A tyrosine sits on a strand at the edge of the binding site on the copper chaperone PCu(A)C from Thermanaerothrix, the target of this 65-residue minibinder. Every structure and every effect on binding here is a computed judgment from a model of the interface, not a measurement.

Target sequence: MLTSSSSHDSHSMNPQAESTETTSTAVYMVIRNLGRTPDRLVEVSTDMAAKSEIHQTVRSGDMMQMQPISALEIPPQGEVRLEPGGYHIMLMGLRQSLRVGDSLILTLNFEKSGRVEVKVTVRQP

Starting binder: QKSYRLYFVFLDKNGKIRKIPVPKYFFAGLKSRYVRDNIIVENVELYTFPDMLKGFPVFAKLEEQ

Predicted structure:
């Protein structure tokens, strides 16, 4: 990609050659816990993104705002839905372009149950 | 009685607000299933927003119909 050399008049010119203009992505899913104790999703990762965060959506009047959270509790014998207007996982800094129909591997780290690798298929809304 | 529809809302690269309806049957049907221990993860989907202005977040908005 573009490199920059140190010079007196340069701001770094590091064009992003990655996916469509480094746009944010949102991952949705349903997580069920069949156990008798709560579990927590404490980390999400993929080799395709620089950063992954778990977000919740909070209603404020007619608007909804996103807030990062450090962990998502999955109640015993219950479920959590990551869906628009609720929770989601955001992938930032994609290392390459994603096209509709592409897939990538997402690793979900549950505090009690350990790591789950899932295949994610790319959609456009 | 009123009904509401949920939208993805974001600012596009041309400075215009975009609103895209969230599909009504977002989790209809089983599309994928992964199991570990007592955890089941289902219907994993990723959405991209390719016209979105860099660094501007995607919001979800309820609107009366």
């Amino acid at each position: 990609m573009l490199t920059s050399s140190s010079s007196h008049d340069s701001h770094s010119m590091n064009p992003q050659a990655e996916s469509t203009e480094t746009t944010s992505t949102a991952v949705y899913m349903v997580i069920r816990n069949l156990g008798r104790t709560p579990d927590r999703l404490v980390e999400v990762s993929t080799d395709m993104a620089a950063k992954s965060e778990i977000h919740q959506t909070v209603r404020s009047g007619d608007m909804m705002q996103m807030q990062p959270i450090s962990a998502l509790e999955i109640p015993p014998q219950g479920e959590v839905r990551l869906e628009p207007g609720g929770y989601h996982i955001m992938l930032m800094g994609l290392r390459q372009s994603l096209r509709v129909g592409d897939s990538l591997i997402l690793t979900l780290n549950f505090e009690k149950s350990g790591r789950v690798e899932v295949k994610v298929t790319v959609r456009q809304p | 009685q009123k009904s509401y529809r949920l939208y993805f809302v974001f600012l596009d690269k041309n400075g215009k607000i975009r609103k895209i309806p969230v599909p009504k049957y977002f989790f209809a049907g089983l599309k994928s299933r992964y199991v570990r221990d007592n955890i089941i993860v289902e219907n994993v989907e990723l959405y991209t927003f390719p016209d979105m202005l860099k660094g501007f977040p995607v919001f979800a908005k309820l609107e009366e119909q």

That tyrosine is target Tyr28. Binder strands 4 and 5 run along the target's strands, hydrogen-bonding backbone to backbone. Each mutant is compared with the parent sequence, meaning the best design so far.

According to the prediction, the F26P/V58I mutant binds much like the parent sequence, which stays. In the binder's loops, Pro26 gives up the phenylalanine's contacts with target Tyr28 and Pro84, while Ile58 meets target Met66 as valine did. A new contact between binder Pro23 and target Pro125 may offset the loss.

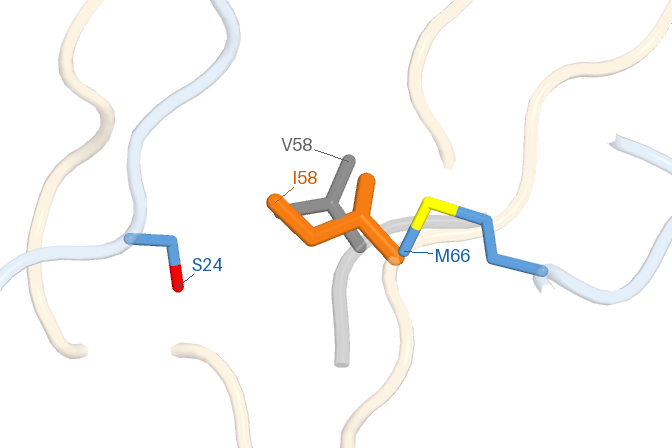
V58I, with the old side chain gray, the new one orange, and target Ser24 and Met66 blue. The close-ups each come from a single predicted structure, whose polar contacts are dashed; the text follows the consensus of the predictions, so the two can differ.

Re: E45F, predicted binding is far tighter. On binder strand 5, Glu45 forms a salt bridge with target Arg123. Phenylalanine keeps the backbone hydrogen bond to target Tyr28 and lies against Tyr28, Thr121 and Arg123. Covering these side chains with a ring seems worth more than the charge pair. E45F enters the parent sequence.

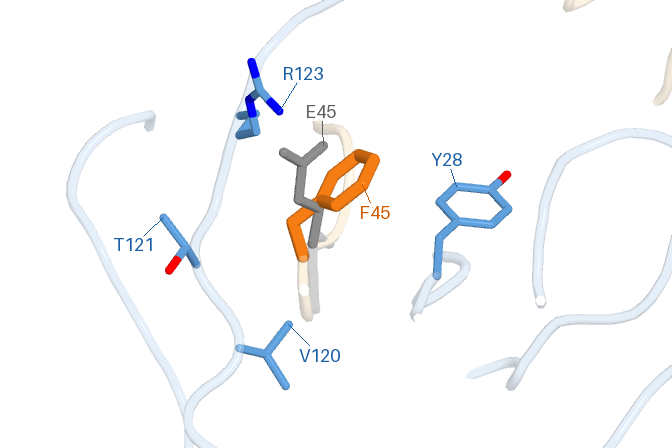
E45F beside target Tyr28, Thr121 and Arg123.

After R36L/Y47K, the binder is expected to bind more loosely. On strand 3, Leu36 loses arginine's hydrogen bond to the backbone of target Ser113. On strand 5, Lys47 reaches target Ala26 and Tyr28 but leaves Arg123 and Gln124. Either loss could be responsible.

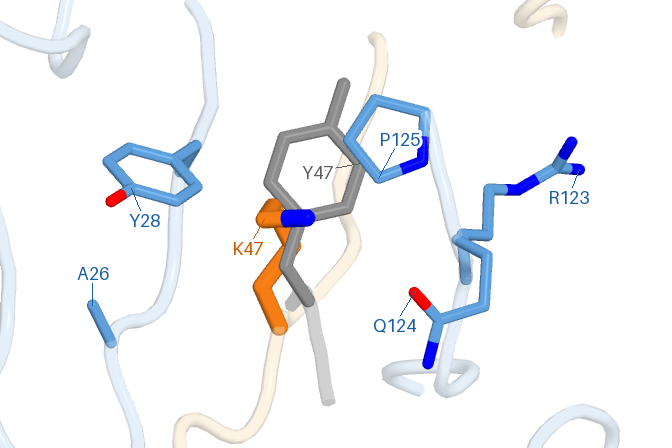
Y47K among target Ala26, Tyr28, Arg123, Gln124 and Pro125.

The prediction puts V41I/A60M level with the parent sequence, so neither substitution is kept. Ile41, on binder strand 4, touches the same hydrophobic target residues as valine: Met29, Leu108, Phe110 and Val118. On strand 6, Met60 adds a backbone hydrogen bond and packing at target Met64, which alanine only grazes, without evident benefit.

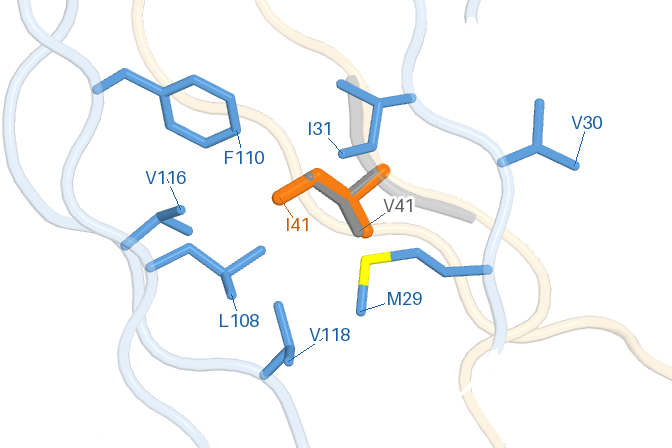
V41I among target Met29, Leu108, Phe110 and Val118.

Re: F45D/F59K, modelled binding is far looser. Binder Asp45 restores the salt bridge to target Arg123 but no longer covers Tyr28 or Thr121, again suggesting that the ring matters more. Lys59, on binder strand 6, also loses phenylalanine's contacts with target Met64 and Met66.

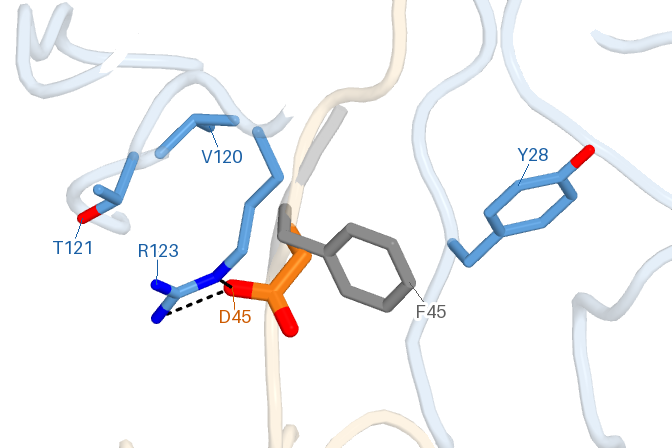
F45D beside target Tyr28, Thr121 and Arg123.

After V22P/F49T, predicted binding is much weaker. Binder Val22 rests on target Pro84 and binder Phe49 on target Pro125, and neither replacement holds a steady contact. These loop residues probably supply useful nonpolar cover for the proline rings, though their shares cannot be separated here.

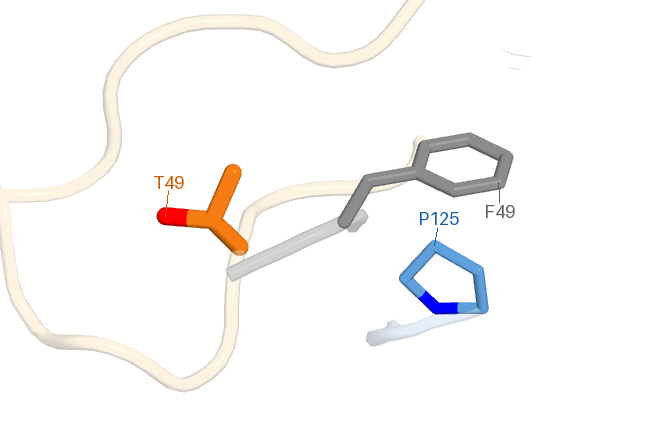
F49T near target Pro125.

According to the prediction, F8D/F45D binds far worse than the parent sequence. Binder Phe8, on strand 1, ordinarily touches target Pro84, so both substitutions replace a packing ring with a small charged group. The model cannot place this mutant reliably, leaving its contacts unknown.

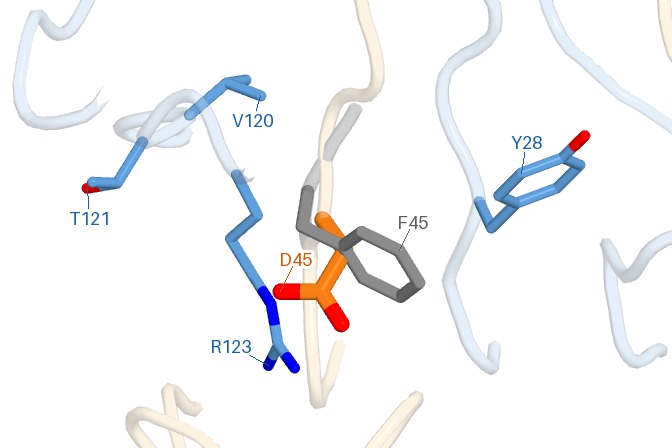
F45D with target Tyr28, Val120, Thr121 and Arg123.

Re: F49R, computed binding is far looser. Binder Arg49 lies against target Gln124 instead of Pro125. This lone substitution shows that the position matters, plausibly because an aromatic face fits against proline better than a flexible, charged chain does.

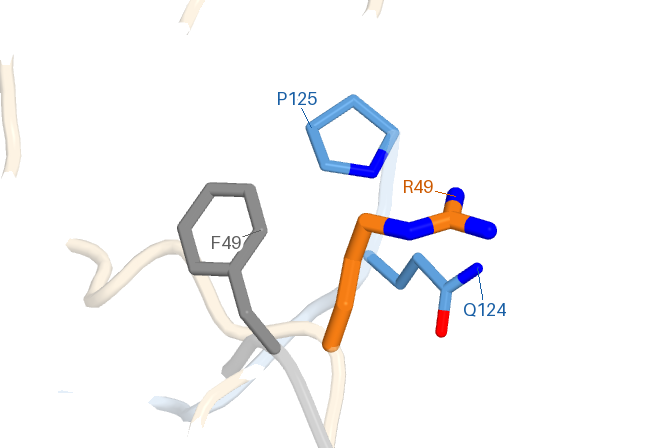
F49R beside target Gln124 and Pro125.

After Y47W/F56M, the binder is predicted to hold less tightly. Its Trp47 trades target Arg123 and Gln124 for Ala26 and Tyr28, much as lysine did. In a binder loop, Met56 loses phenylalanine's contacts with target Ser24, Thr25, Ala26, Met66 and Met90. Both substitutions may contribute.

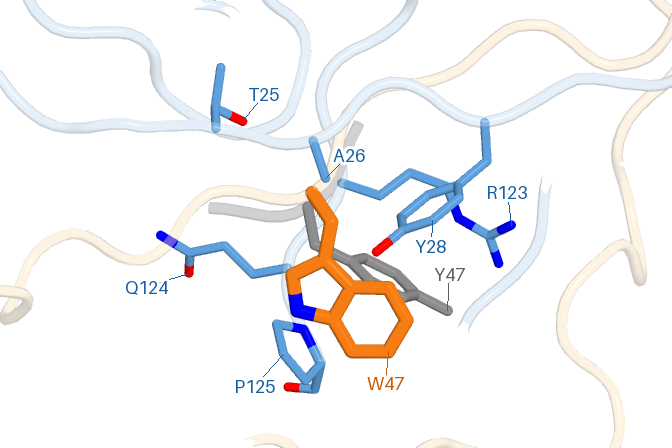
Y47W among target Ala26, Tyr28, Arg123, Gln124 and Pro125.

The prediction has I39F/F59I binding far worse than the parent sequence. On binder strand 4, Phe39 keeps isoleucine's target neighbors, including Ile31, Phe110 and Ser113, and adds Ile74. However, binder Arg36 and Asp37 stop packing against target Ser113, perhaps because the larger ring crowds the site. Binder Ile59 only brushes target Met64 and Met66.

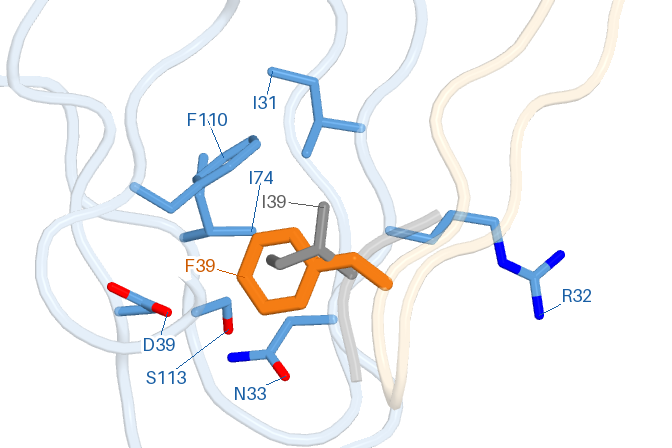
I39F among target Ile31, Asn33, Ile74, Phe110 and Ser113.

Re: F27W/F49R, predicted binding is looser. In its binder loop, Trp27 retains target Met29, Val30 and Glu83 but loses Tyr28 and Arg81. Binder Arg49 touches target Pro125 this time. Since F49R alone is costly, the decline need not come from tryptophan.

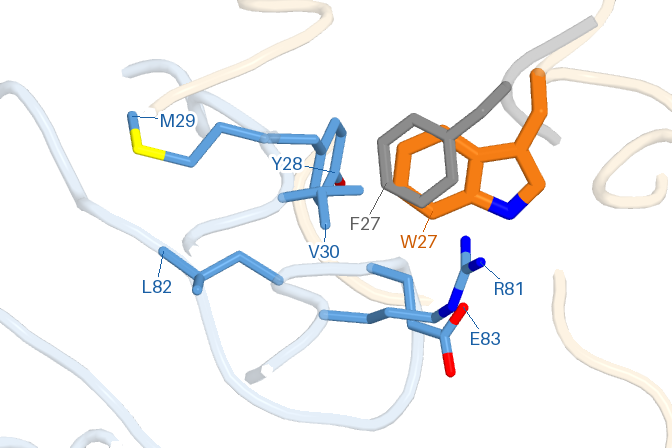
F27W beside target Tyr28, Met29, Val30, Arg81 and Glu83.

After F59R, the binder is expected to bind as before, and the parent sequence stays. Arginine gives up the packing against target Met64 and Met66, so binder Phe59 appears dispensable. That points toward F45D and I39F as the main liabilities in the earlier pairs involving position 59.

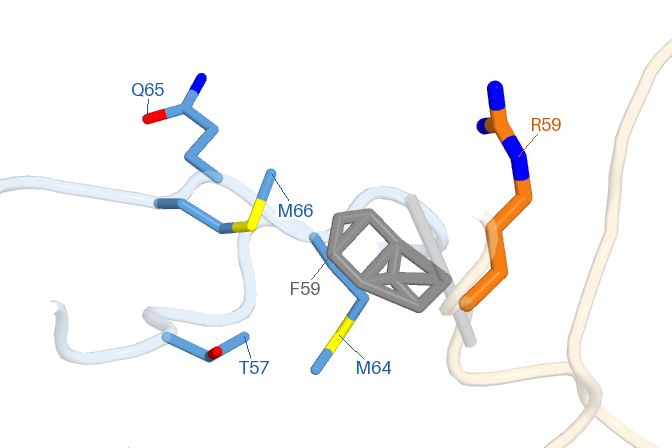
F59R near target Thr57, Met64, Gln65 and Met66.

According to the prediction, N43K/A60L binds better than the parent sequence. Binder loop residue 43 only skims target Tyr28, Met29 and Val30 in either form. Binder Leu60 gains a backbone hydrogen bond with target Met64 and packs against Met64 and Pro84, which may secure strand 6. Yet methionine made similar contacts in a mutant with no gain, so the credit is uncertain. Both substitutions are carried forward.

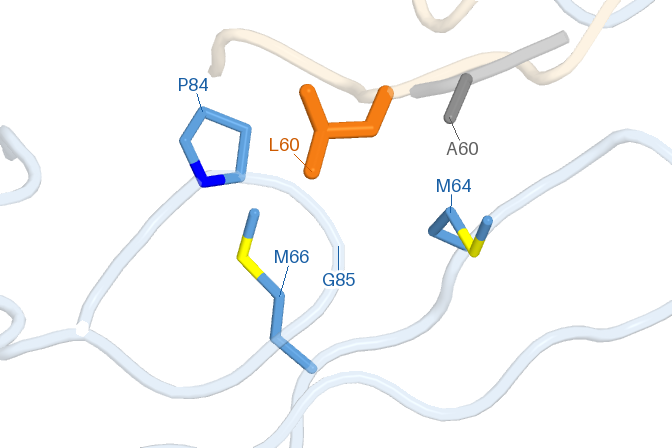
A60L beside target Met64, Met66, Pro84 and Gly85.

Re: F45M/P57S, modelled binding is far looser. Binder Met45 keeps the backbone bond to target Tyr28 but loses the ring's packing on Tyr28 and Arg123, and the binder shifts position. Its loop residue Ser57 scarcely reaches the target, where proline had no steady contact. Hydrophobicity alone may be insufficient at position 45, although removing the proline could also matter.

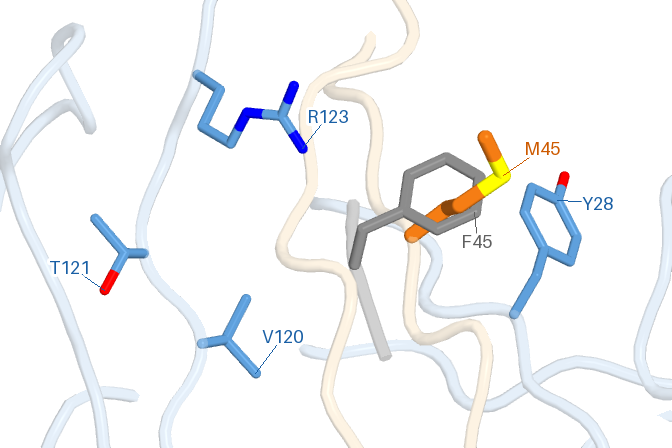
F45M beside target Tyr28, Thr121 and Arg123.

After F26P/F56S, the binder is predicted to bind tighter. Its Pro26 leaves target Tyr28 and Glu83, keeps Pro84 and makes a backbone hydrogen bond to Arg123, while binder Phe8 and Pro23 gain target Pro125. Binder position 56 has no steady contact in this parent sequence or the mutant. F26P brought no gain alongside V58I, so the partner substitution or the changed background may matter. Both substitutions are kept.

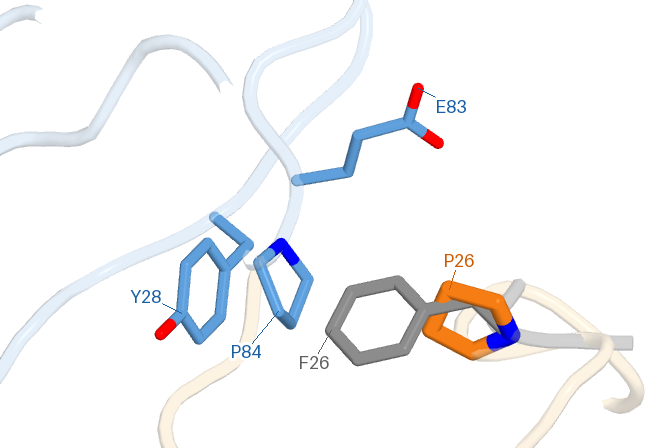
F26P near target Tyr28, Glu83 and Pro84.

By the prediction, Y47Q binds far worse than the parent sequence. Binder Gln47 gains backbone hydrogen bonds with target Thr25 and Ala26 but loses Arg123 and Gln124, and binder Val44 loses its backbone bond to target Thr121. Lysine and tryptophan also lose Arg123 and Gln124, suggesting that tyrosine fits this end of the target particularly well.

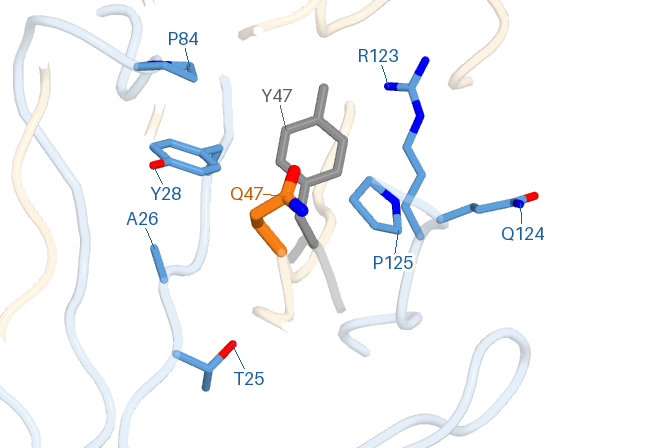
Y47Q among target Thr25, Ala26, Tyr28, Arg123, Gln124 and Pro125.

Re: R36P, computed binding is looser. Binder Pro36 still touches target Val116 but loses both packing and hydrogen bonding at Ser113. Leucine also lacks that hydrogen bond, which suggests a role for arginine's donor groups. Proline may additionally strain the strand.

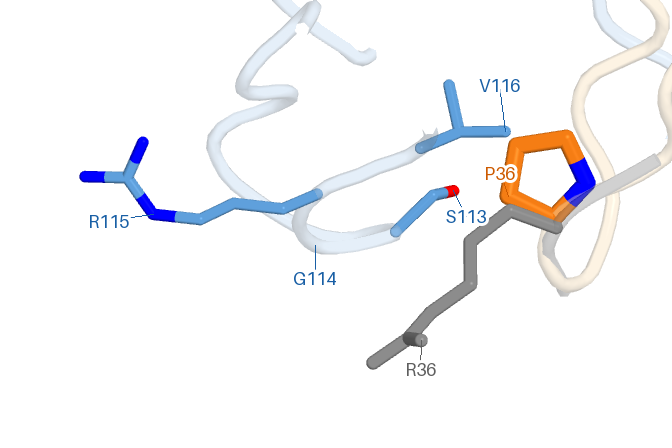
R36P beside target Ser113, Gly114, Arg115 and Val116.

After L6H/I40Y, weaker binding is expected. On binder strand 1, His6 keeps target Met64 but loses Pro84. On strand 4, Tyr40 keeps its contact with target Leu34 and its backbone bond to Arg32, but no longer packs against that arginine. Either loss of nonpolar contact could explain the decline.

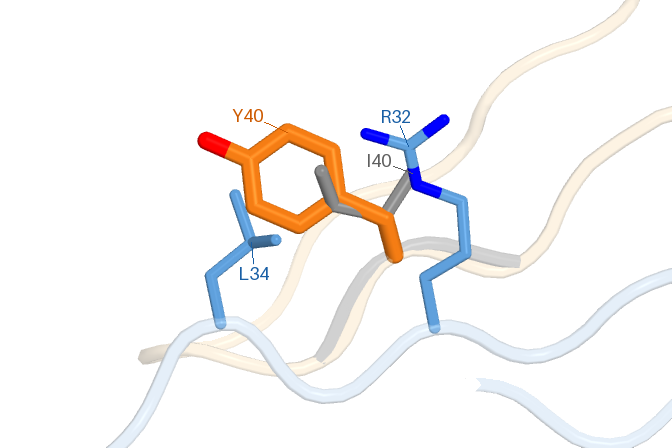
I40Y beside target Arg32 and Leu34.

The best design overall is F26P/N43K/E45F/F56S/A60L. Its interface is confidently modelled, and it is predicted to bind far better than the start.

Final binder: QKSYRLYFVFLDKNGKIRKIPVPKYPFAGLKSRYVRDNIIVEKVFLYTFPDMLKGSPVFLKLEEQ

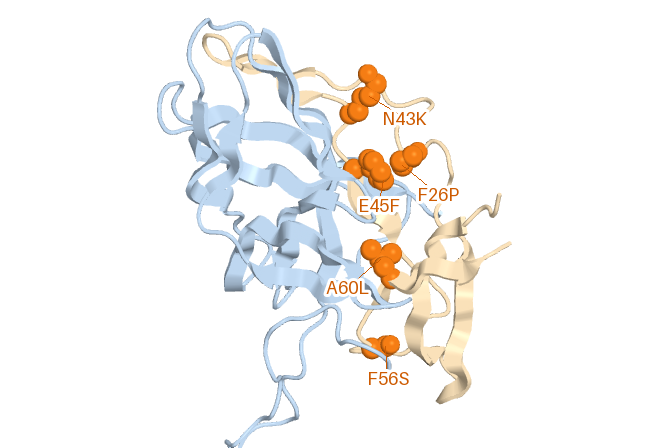
The final complex, with the target pale blue, the binder pale orange and side chains that differ from the start as orange spheres.

The predictions favor a binder that pairs its backbone with the target's strands and covers the neighboring side chains with well-fitted rings. The clearest preferences, each supported by a lone substitution, are binder Phe45 against target Tyr28 and Arg123, binder Tyr47 along target Arg123 to Pro125, binder Phe49 on target Pro125, and binder Arg36 donating a hydrogen bond to the backbone of target Ser113.

With less certainty, they favor branched aliphatic residues at binder positions 39 to 41, nonpolar cover for target Pro84 from binder Leu6, Phe8 and Val22, and binder Leu60 against target Met64. Leu60 arrives together with Lys43, as Pro26 does with Ser56, so none has individual credit. Binder position 59 tolerates arginine.

The predictions disfavor acidic residues at binder position 45, polar replacements at 47 and 49, and proline at 36. Methionine at 45, tryptophan at 47 and phenylalanine at 39 are probably also best avoided. A new salt bridge or hydrogen bond does not appear to repay the loss of the aromatic packing at 45 or 47.